The binder covers a helix, the neighboring strand and the adjoining loops of the 50S ribosomal protein L7Ae-like protein from Bacillota, a surface with hydrophobic side chains at its center and charged ones around them. The binder is a nanobody, numbered sequentially along its chain rather than by an antibody scheme. All structures and binding effects described here are computed, not measured.

Target sequence: MVGPVYTQIPKKYKVPGAKAVLKAIDKGIVAQVLVAEDAETHVVSDVLARAKQLDIEVNWVSSMKELGEFCGINVGASCCAILKSWKGG

Starting nanobody: EVQLVESGGGVVQPGGSLRLSCAASGFIVSKNDMEWVRQAPGKGPEWVSSILAPRGMILYADSVKGRFTISRDNSKNTLYLQMNSLRPEDTALYYCARGRGTVSSSGPDGYDYSSQGTLVTVSS

Modelled complex:
Amino acid sequence: MVGPVYTQIPKKYKVPGAKAVLKAIDKGIVAQVLVAEDAETHVVSDVLARAKQLDIEVNWVSSMKELGEFCGINVGASCCAILKSWKGG
Amino acid sequence: EVQLVESGGGVVQPGGSLRLSCAASGFIVSKNDMEWVRQAPGKGPEWVSSILAPRGMILYADSVKGRFTISRDNSKNTLYLQMNSLRPEDTALYYCARGRGTVSSSGPDGYDYSSQGTLVTVSS
């Protein structure tokens, strides 16, 4: 369930993976985070908590498969950060 | 009509414990994102903890992780916050809230209903 505005984002502005997302959040470069509804709690809980504390928008995608495809990787993704440097929105 | 009624606040010494309760009516707690928020004197609202529908995923602010425990009792339609190892900086008005359906929403604008709040004072 990824909308048209998300499909316009170049891959270089997408950061897949919980550890990478957390690092990007801590650097202050994240505009929003996408999280897969079927991701395991222990994988995404720190991302969700950090985003809530820093008032970073979180949007849900129905599956890790869909999010992986969005990120342009060969595997599913639990979460993905969209960088503030993307100006196409 | 949606109502949230909290209780359990009070004065406690540092290192002490309190348990806050938030009884809900007009909606089902287990079908909604529920959270605790606190506001210290002279400060803006600070998110404390959430329990997310429908899977019951639990989140904590770094400042309370390991000391506070959020839970719910679905048979009583009630949300709880167990606060252990309390510190003076935990002094605040604590209120419970129902989320608007997104995790990223914070502060008063991120929820559609909240309780009046119960004062927790941690001092010797």

In the starting model, nanobody W47 and the CDR2 residues M57 and L59 lie against the helix, while nanobody E35 and K65 form salt bridges with target K52 and D46. A long nanobody loop around position 104 reaches the target strand. All mutations are in the nanobody.

Round 1 tests M57Q+V103I+S104G. M57 rests on target T41, V44 and L48, V103 grazes V58 and W60, and S104 lies against E57 and V58. The variant ranks far worse than the start. It has no reliable binding pose, so the cause is uncertain, though a more polar CDR2 and a more flexible loop could both contribute.

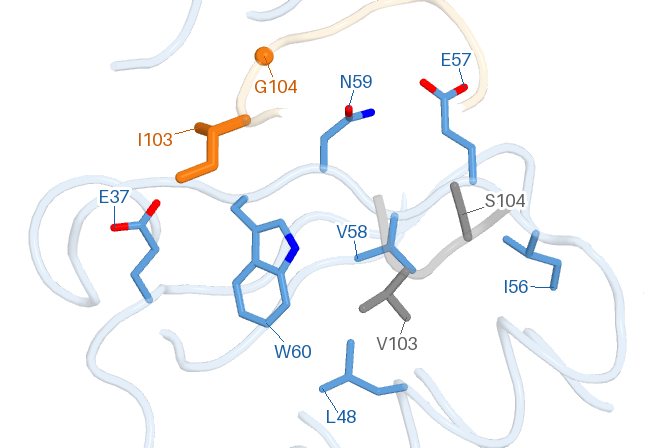
V103I and S104G overlaid on the earlier pose near target E57, V58 and W60, with old side chains gray, new ones orange and target residues blue. The close-ups each come from a single predicted structure, whose polar contacts are dashed; the description keeps to bonds found in a majority of the models.

Round 2 combines M57Q+S104G+G110A, altering the same helix and strand contacts plus a glycine with no steady partner. This is computed to be strongly unfavorable, again without a dependable pose. Suspicion falls on the two shared mutations, although neither is isolated.

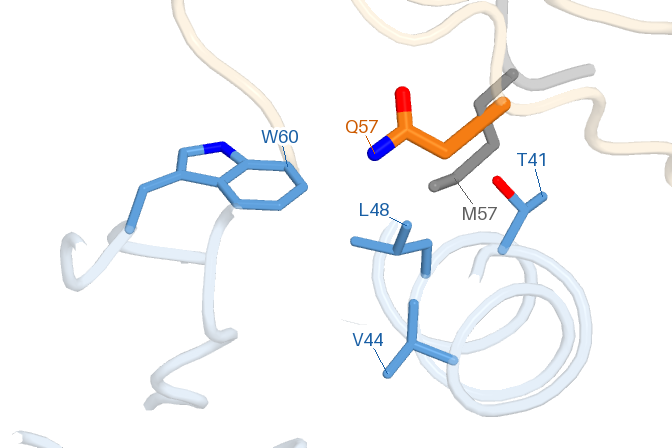
M57Q beside target T41, V44 and L48.

Round 3 introduces R55K+S104L+S105L. In CDR2, R55 hydrogen-bonds to the backbone of target E37 and A39; S104 meets target E57 and V58, and S105 brushes K52 and D55. The combination is predicted to stabilize the complex and becomes the current lead. K55 keeps the arginine's bonds. L104 packs against target K52 and V58 and pairs its backbone with that of V58, while L105 contacts E57 and bonds through its backbone to K52. The leucines plausibly cover more nonpolar surface and seat the loop along the strand.

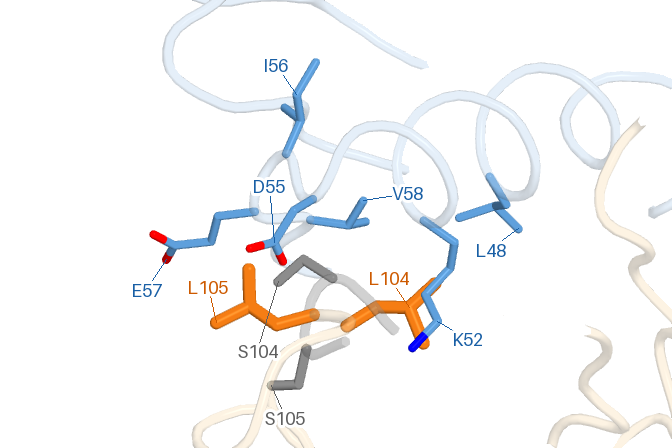
S104L and S105L with target K52, E57 and V58.

In round 4, V29I+L104T+L105G changes a CDR1 residue outside the interface and both leucines lying on target K52, E57 and V58. It ranks worse than the current lead. T104 still touches target V58 and bonds to the I56 backbone, but loses the backbone pairing with V58, and G105 gives up E57. Smaller side chains probably fill this surface less well.

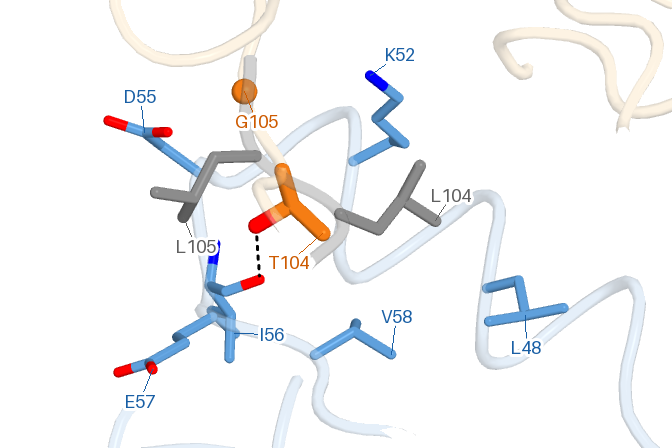
L104T and L105G near target K52, I56, E57 and V58.

Round 5 makes S50D+L105N+Y111W. All three original residues meet target K52: S50 in CDR2 only lightly, L105 and Y111 through hydrogen bonds. The set is computed to be unfavorable. D50 gains a salt bridge to K52 and N105 bonds to the target backbone at A51 and I56, but W111 loses its hydrogen bond, as does nanobody S106 with the K52 backbone. The new polar contacts may not repay these losses and the cost of shedding water.

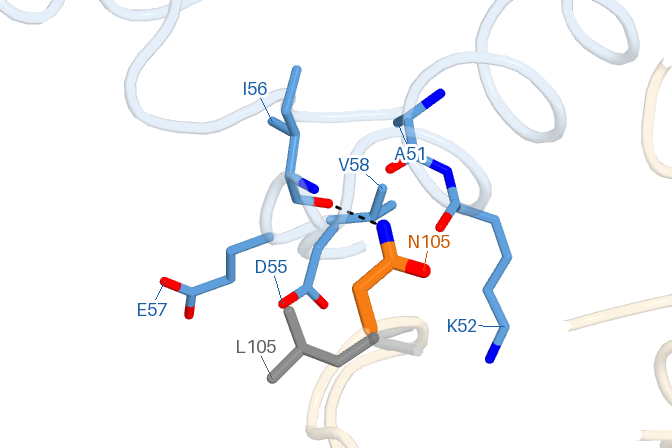
L105N with target A51, K52 and I56.

Round 6 tests T102Y+L105R+G107R. T102 skims target V58, N59 and W60, L105 engages K52 and E57, and G107 is marginally in contact with D55. The mutations are predicted to destabilize the complex greatly. Y102 settles against the strand, but neither arginine finds a steady partner, and L104 loses its backbone pairing with target V58. The long, charged side chains may unseat the loop.

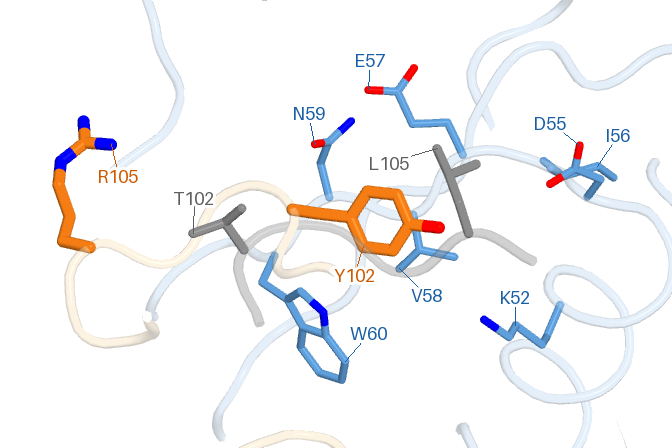
T102Y and L105R near target K52, E57, V58 and W60.

Round 7 applies K55R+G101Q+L104V. K55 bonds to target E37 and A39, G101 grazes W60, and L104 sits on K52 and V58. The result ranks far worse and cannot be placed confidently. Because the starting design accommodates R55, the shorter, branched valine or the loss of glycine flexibility is the likelier cause.

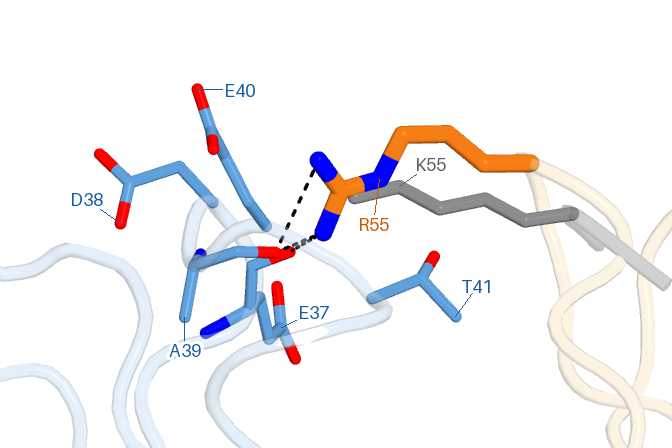
K55R beside target E37, D38 and A39.

In round 8, A53K+P54I+L104T replaces two CDR2 residues without steady contacts and the leucine on target K52 and V58. The change is computed to be unfavorable. I54 reaches target W60 and K53 remains unengaged, while T104 only brushes E57 and neighboring L105 loses its contacts. As in round 4, threonine seems to anchor the loop less well than leucine.

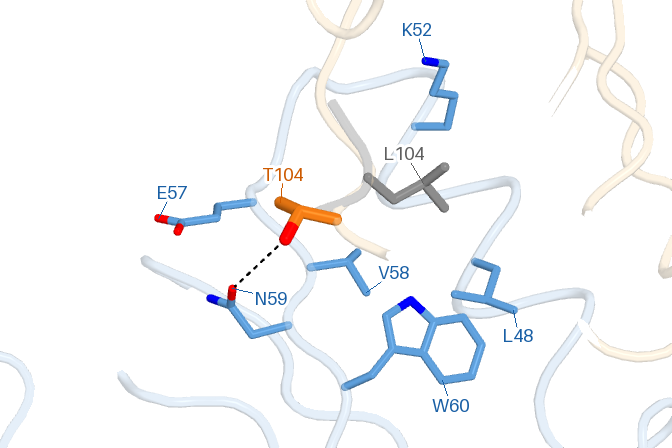
L104T with target K52, E57 and V58.

Round 9 examines V103R+L105Y+S106Y. V103 lies on target E57, L105 meets K52 and E57, and S106 hydrogen-bonds with K52 and D55. This variant ranks worse. R103 forms a salt bridge with target E37 and engages W60, but Y105 makes only glancing contacts and Y106 has no steady ones. Gains at one end of the loop apparently fail to offset losses at the other.

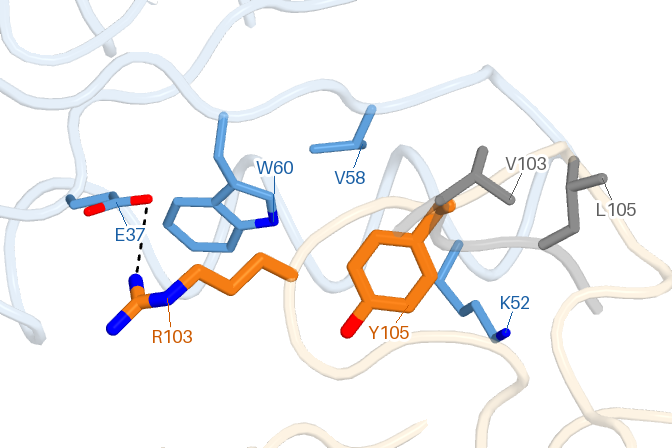
L105Y and V103R near target E37, K52, V58 and W60, with the old binder overlaid on the new pose.

Round 10 tests L52T+L59G+G107K. In CDR2, L52 grazes target L48 and L59 covers S45, L48 and A49; G107 brushes target D55. Marked destabilization of the complex is predicted, and no reliable pose emerges. Removing the L59 side chain would strip hydrophobic cover from the helix, a plausible but unisolated cause.

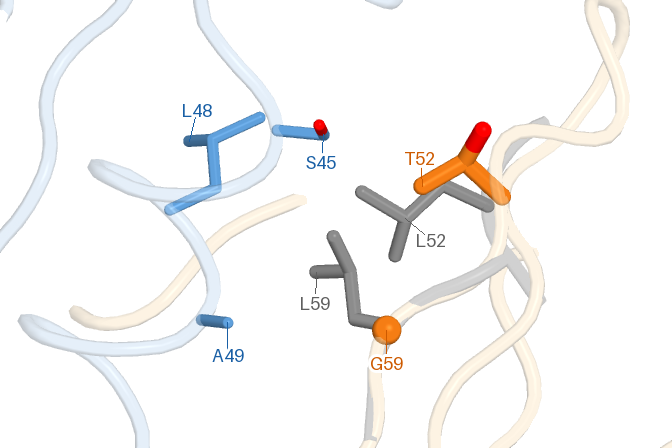
L59G and L52T overlaid on the earlier pose beside target S45, L48 and A49.

Round 11 introduces K55Y+G101Y+G107Y, replacing the lysine bonded to target E37 and A39 and the glycines lightly touching W60 and D55. It ranks far worse, with no trustworthy placement. Tyrosine lacks the positive charge that suits this acidic target loop, and bulky rings may not fit where the glycines sit.

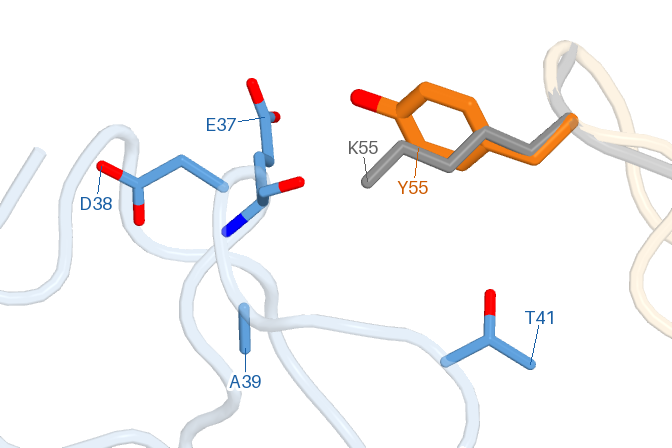
K55Y overlaid on the earlier pose near target E37, D38 and A39.

Round 12 makes P54I+T102K+V103N. P54 has no steady contact, T102 skims the target strand, and V103 rests on target E57. The set is computed to be favorable and is carried forward as the current lead. I54 packs against target E37 and W60, and K102 lies on W60 and bonds to it through its own backbone. The backbone pairing with target V58 moves from L104 to N103. Enclosing the tryptophan between CDR2 and the long loop may explain the gain, though no single mutation can be credited.

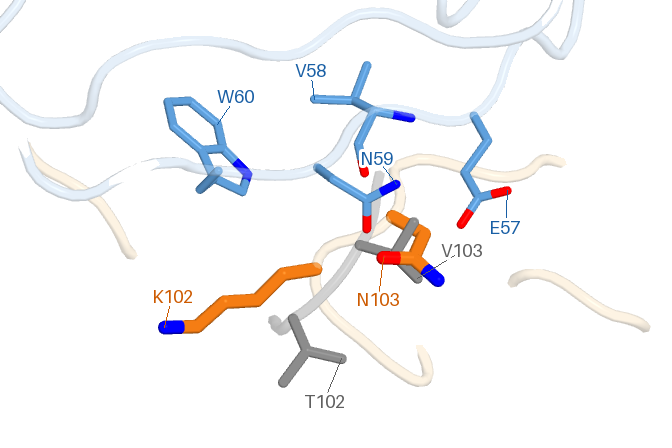
V103N and T102K along target E57, V58, N59 and W60.

In round 13, I54Y+M57Q+L59N alters the CDR2 face, where I54 meets target E37 and W60 while M57 and L59 flank target L48. The variant is predicted to destabilize the complex severely and yields no dependable pose. Polar amides are probably poor partners for the nonpolar helix face, and the tyrosine may add crowding.

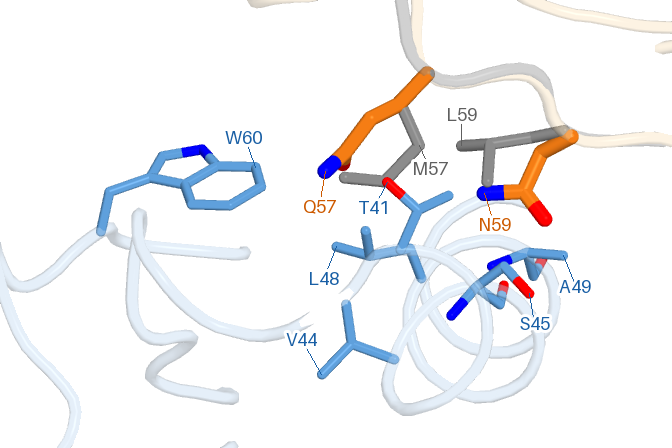
L59N and M57Q overlaid on the earlier pose near target V44, S45, L48 and A49.

Round 14 combines L59S+K102D+L105Y. L59 covers the target helix, K102 engages target W60, and L105 contacts K52, D55 and E57. This ranks far worse, and its binding geometry is unresolved. Serine would cover less of the helix, while aspartate would bring negative charge toward an already acidic surface, but either explanation is tentative.

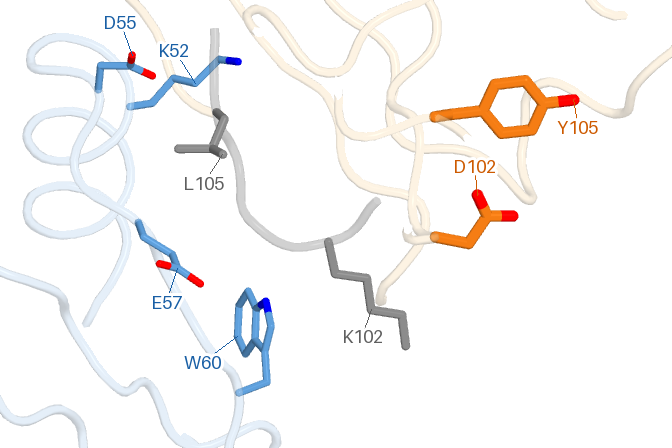
L105Y and K102D overlaid on the earlier pose with target K52, D55, E57 and W60.

Round 15 tests M57L+L59Y+L105K, changing both CDR2 residues around target L48 and the leucine on target K52, D55 and E57. The effect is computed to be highly unfavorable. L57 loses target V44, Y59 trades S45 for K52, and K105 retains D55 and E57 but not the bond to K52. Hydrogen bonds to target A39, Q53 and W60 also disappear. These scattered losses suggest a shifted fit, so shape at the helix may matter as well as hydrophobicity.

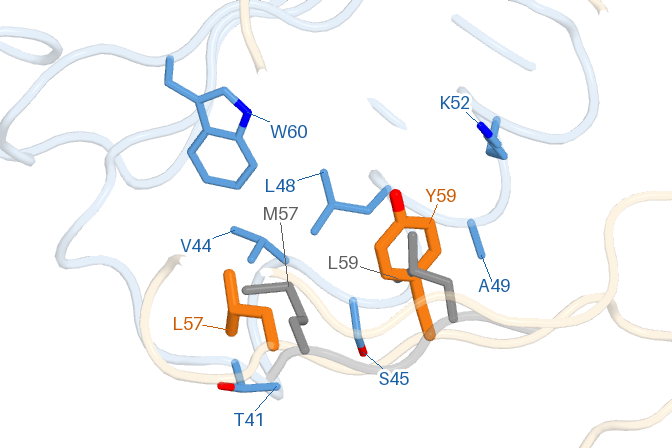
L59Y and M57L against target T41, V44, L48, A49 and K52.

Round 16 applies K55A+M57I+L105G. K55 bonds to the acidic target loop, M57 rests on target T41, V44 and L48, and L105 meets K52, D55 and E57. The design ranks far worse and lacks a credible pose. Alanine cannot supply the lysine's hydrogen bonds, glycine offers no side chain for packing, and branched isoleucine may fit less readily than flexible methionine.

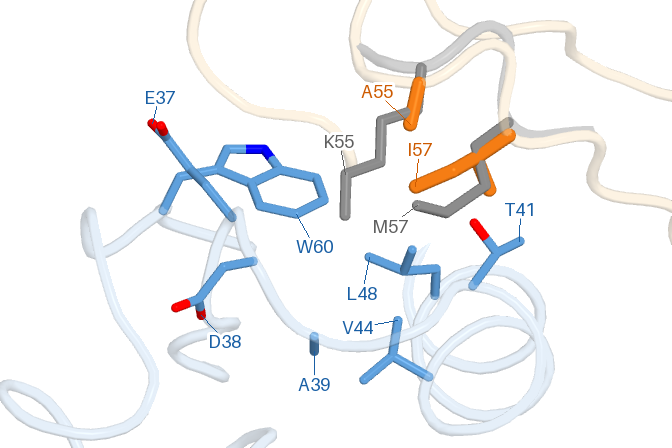
M57I and K55A near target E37, A39, T41, V44 and L48.

Round 17 introduces K55G+N103V+L104T. K55 bonds to target E37 and A39, N103 pairs with the V58 backbone, and L104 contacts L48, K52 and V58. The mutations are predicted to destabilize the complex strongly, leaving no reliable pose. Since earlier leads accommodate V103, losing the lysine and leucine is the more likely explanation.

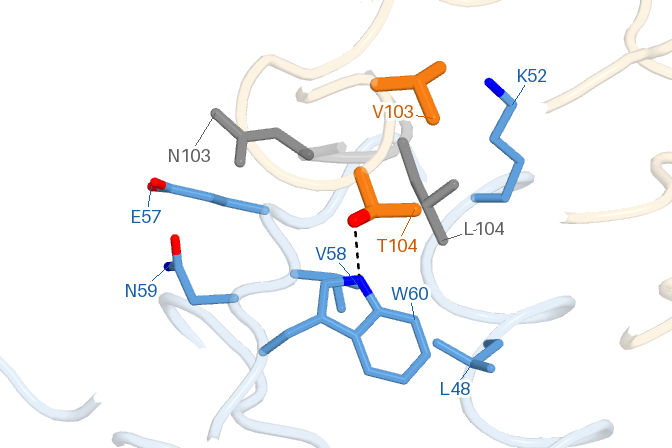
L104T and N103V with target L48, K52 and V58.

The best design overall is the lead from round 12, carrying P54I+R55K+T102K+V103N+S104L+S105L. It ranks far better than the start, and its predicted interface is moderately confident.

Final nanobody: EVQLVESGGGVVQPGGSLRLSCAASGFIVSKNDMEWVRQAPGKGPEWVSSILAIKGMILYADSVKGRFTISRDNSKNTLYLQMNSLRPEDTALYYCARGRGKNLLSGPDGYDYSSQGTLVTVSS

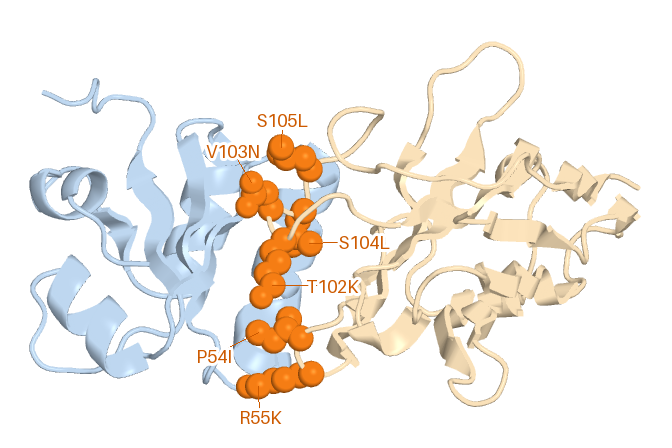
The whole final complex, with the target pale blue, the binder pale orange and side chains that differ from the start as orange spheres.

The predictions favor a binder that covers the target helix and strand together. On the helix, they favor nanobody W47, M57 and L59 as fitted hydrophobic side chains, bordered by salt bridges from E35 and K65 to target K52 and D46 and a backbone bond from D62 to target Q53. Binder position 55 suits a long, positive hydrogen-bond donor for the backbone of target E37 and A39. Along the strand, the preferred arrangement has the aliphatic portions of I54 and K102 against target W60, backbone pairing between N103 and target V58, leucines at 104 and 105, and a small polar S106 beside target K52 and D55.

The predictions disfavor combinations that make binder positions 57 and 59 polar or change their shape, shrink 104, replace L105, remove the charge at 55, or put bulky residues in place of G101 and G107. Because every round changes several residues, these preferences are inferred from combinations. Across them, a new salt bridge or hydrogen bond does not appear to compensate for losing the loop's existing packing and backbone contacts.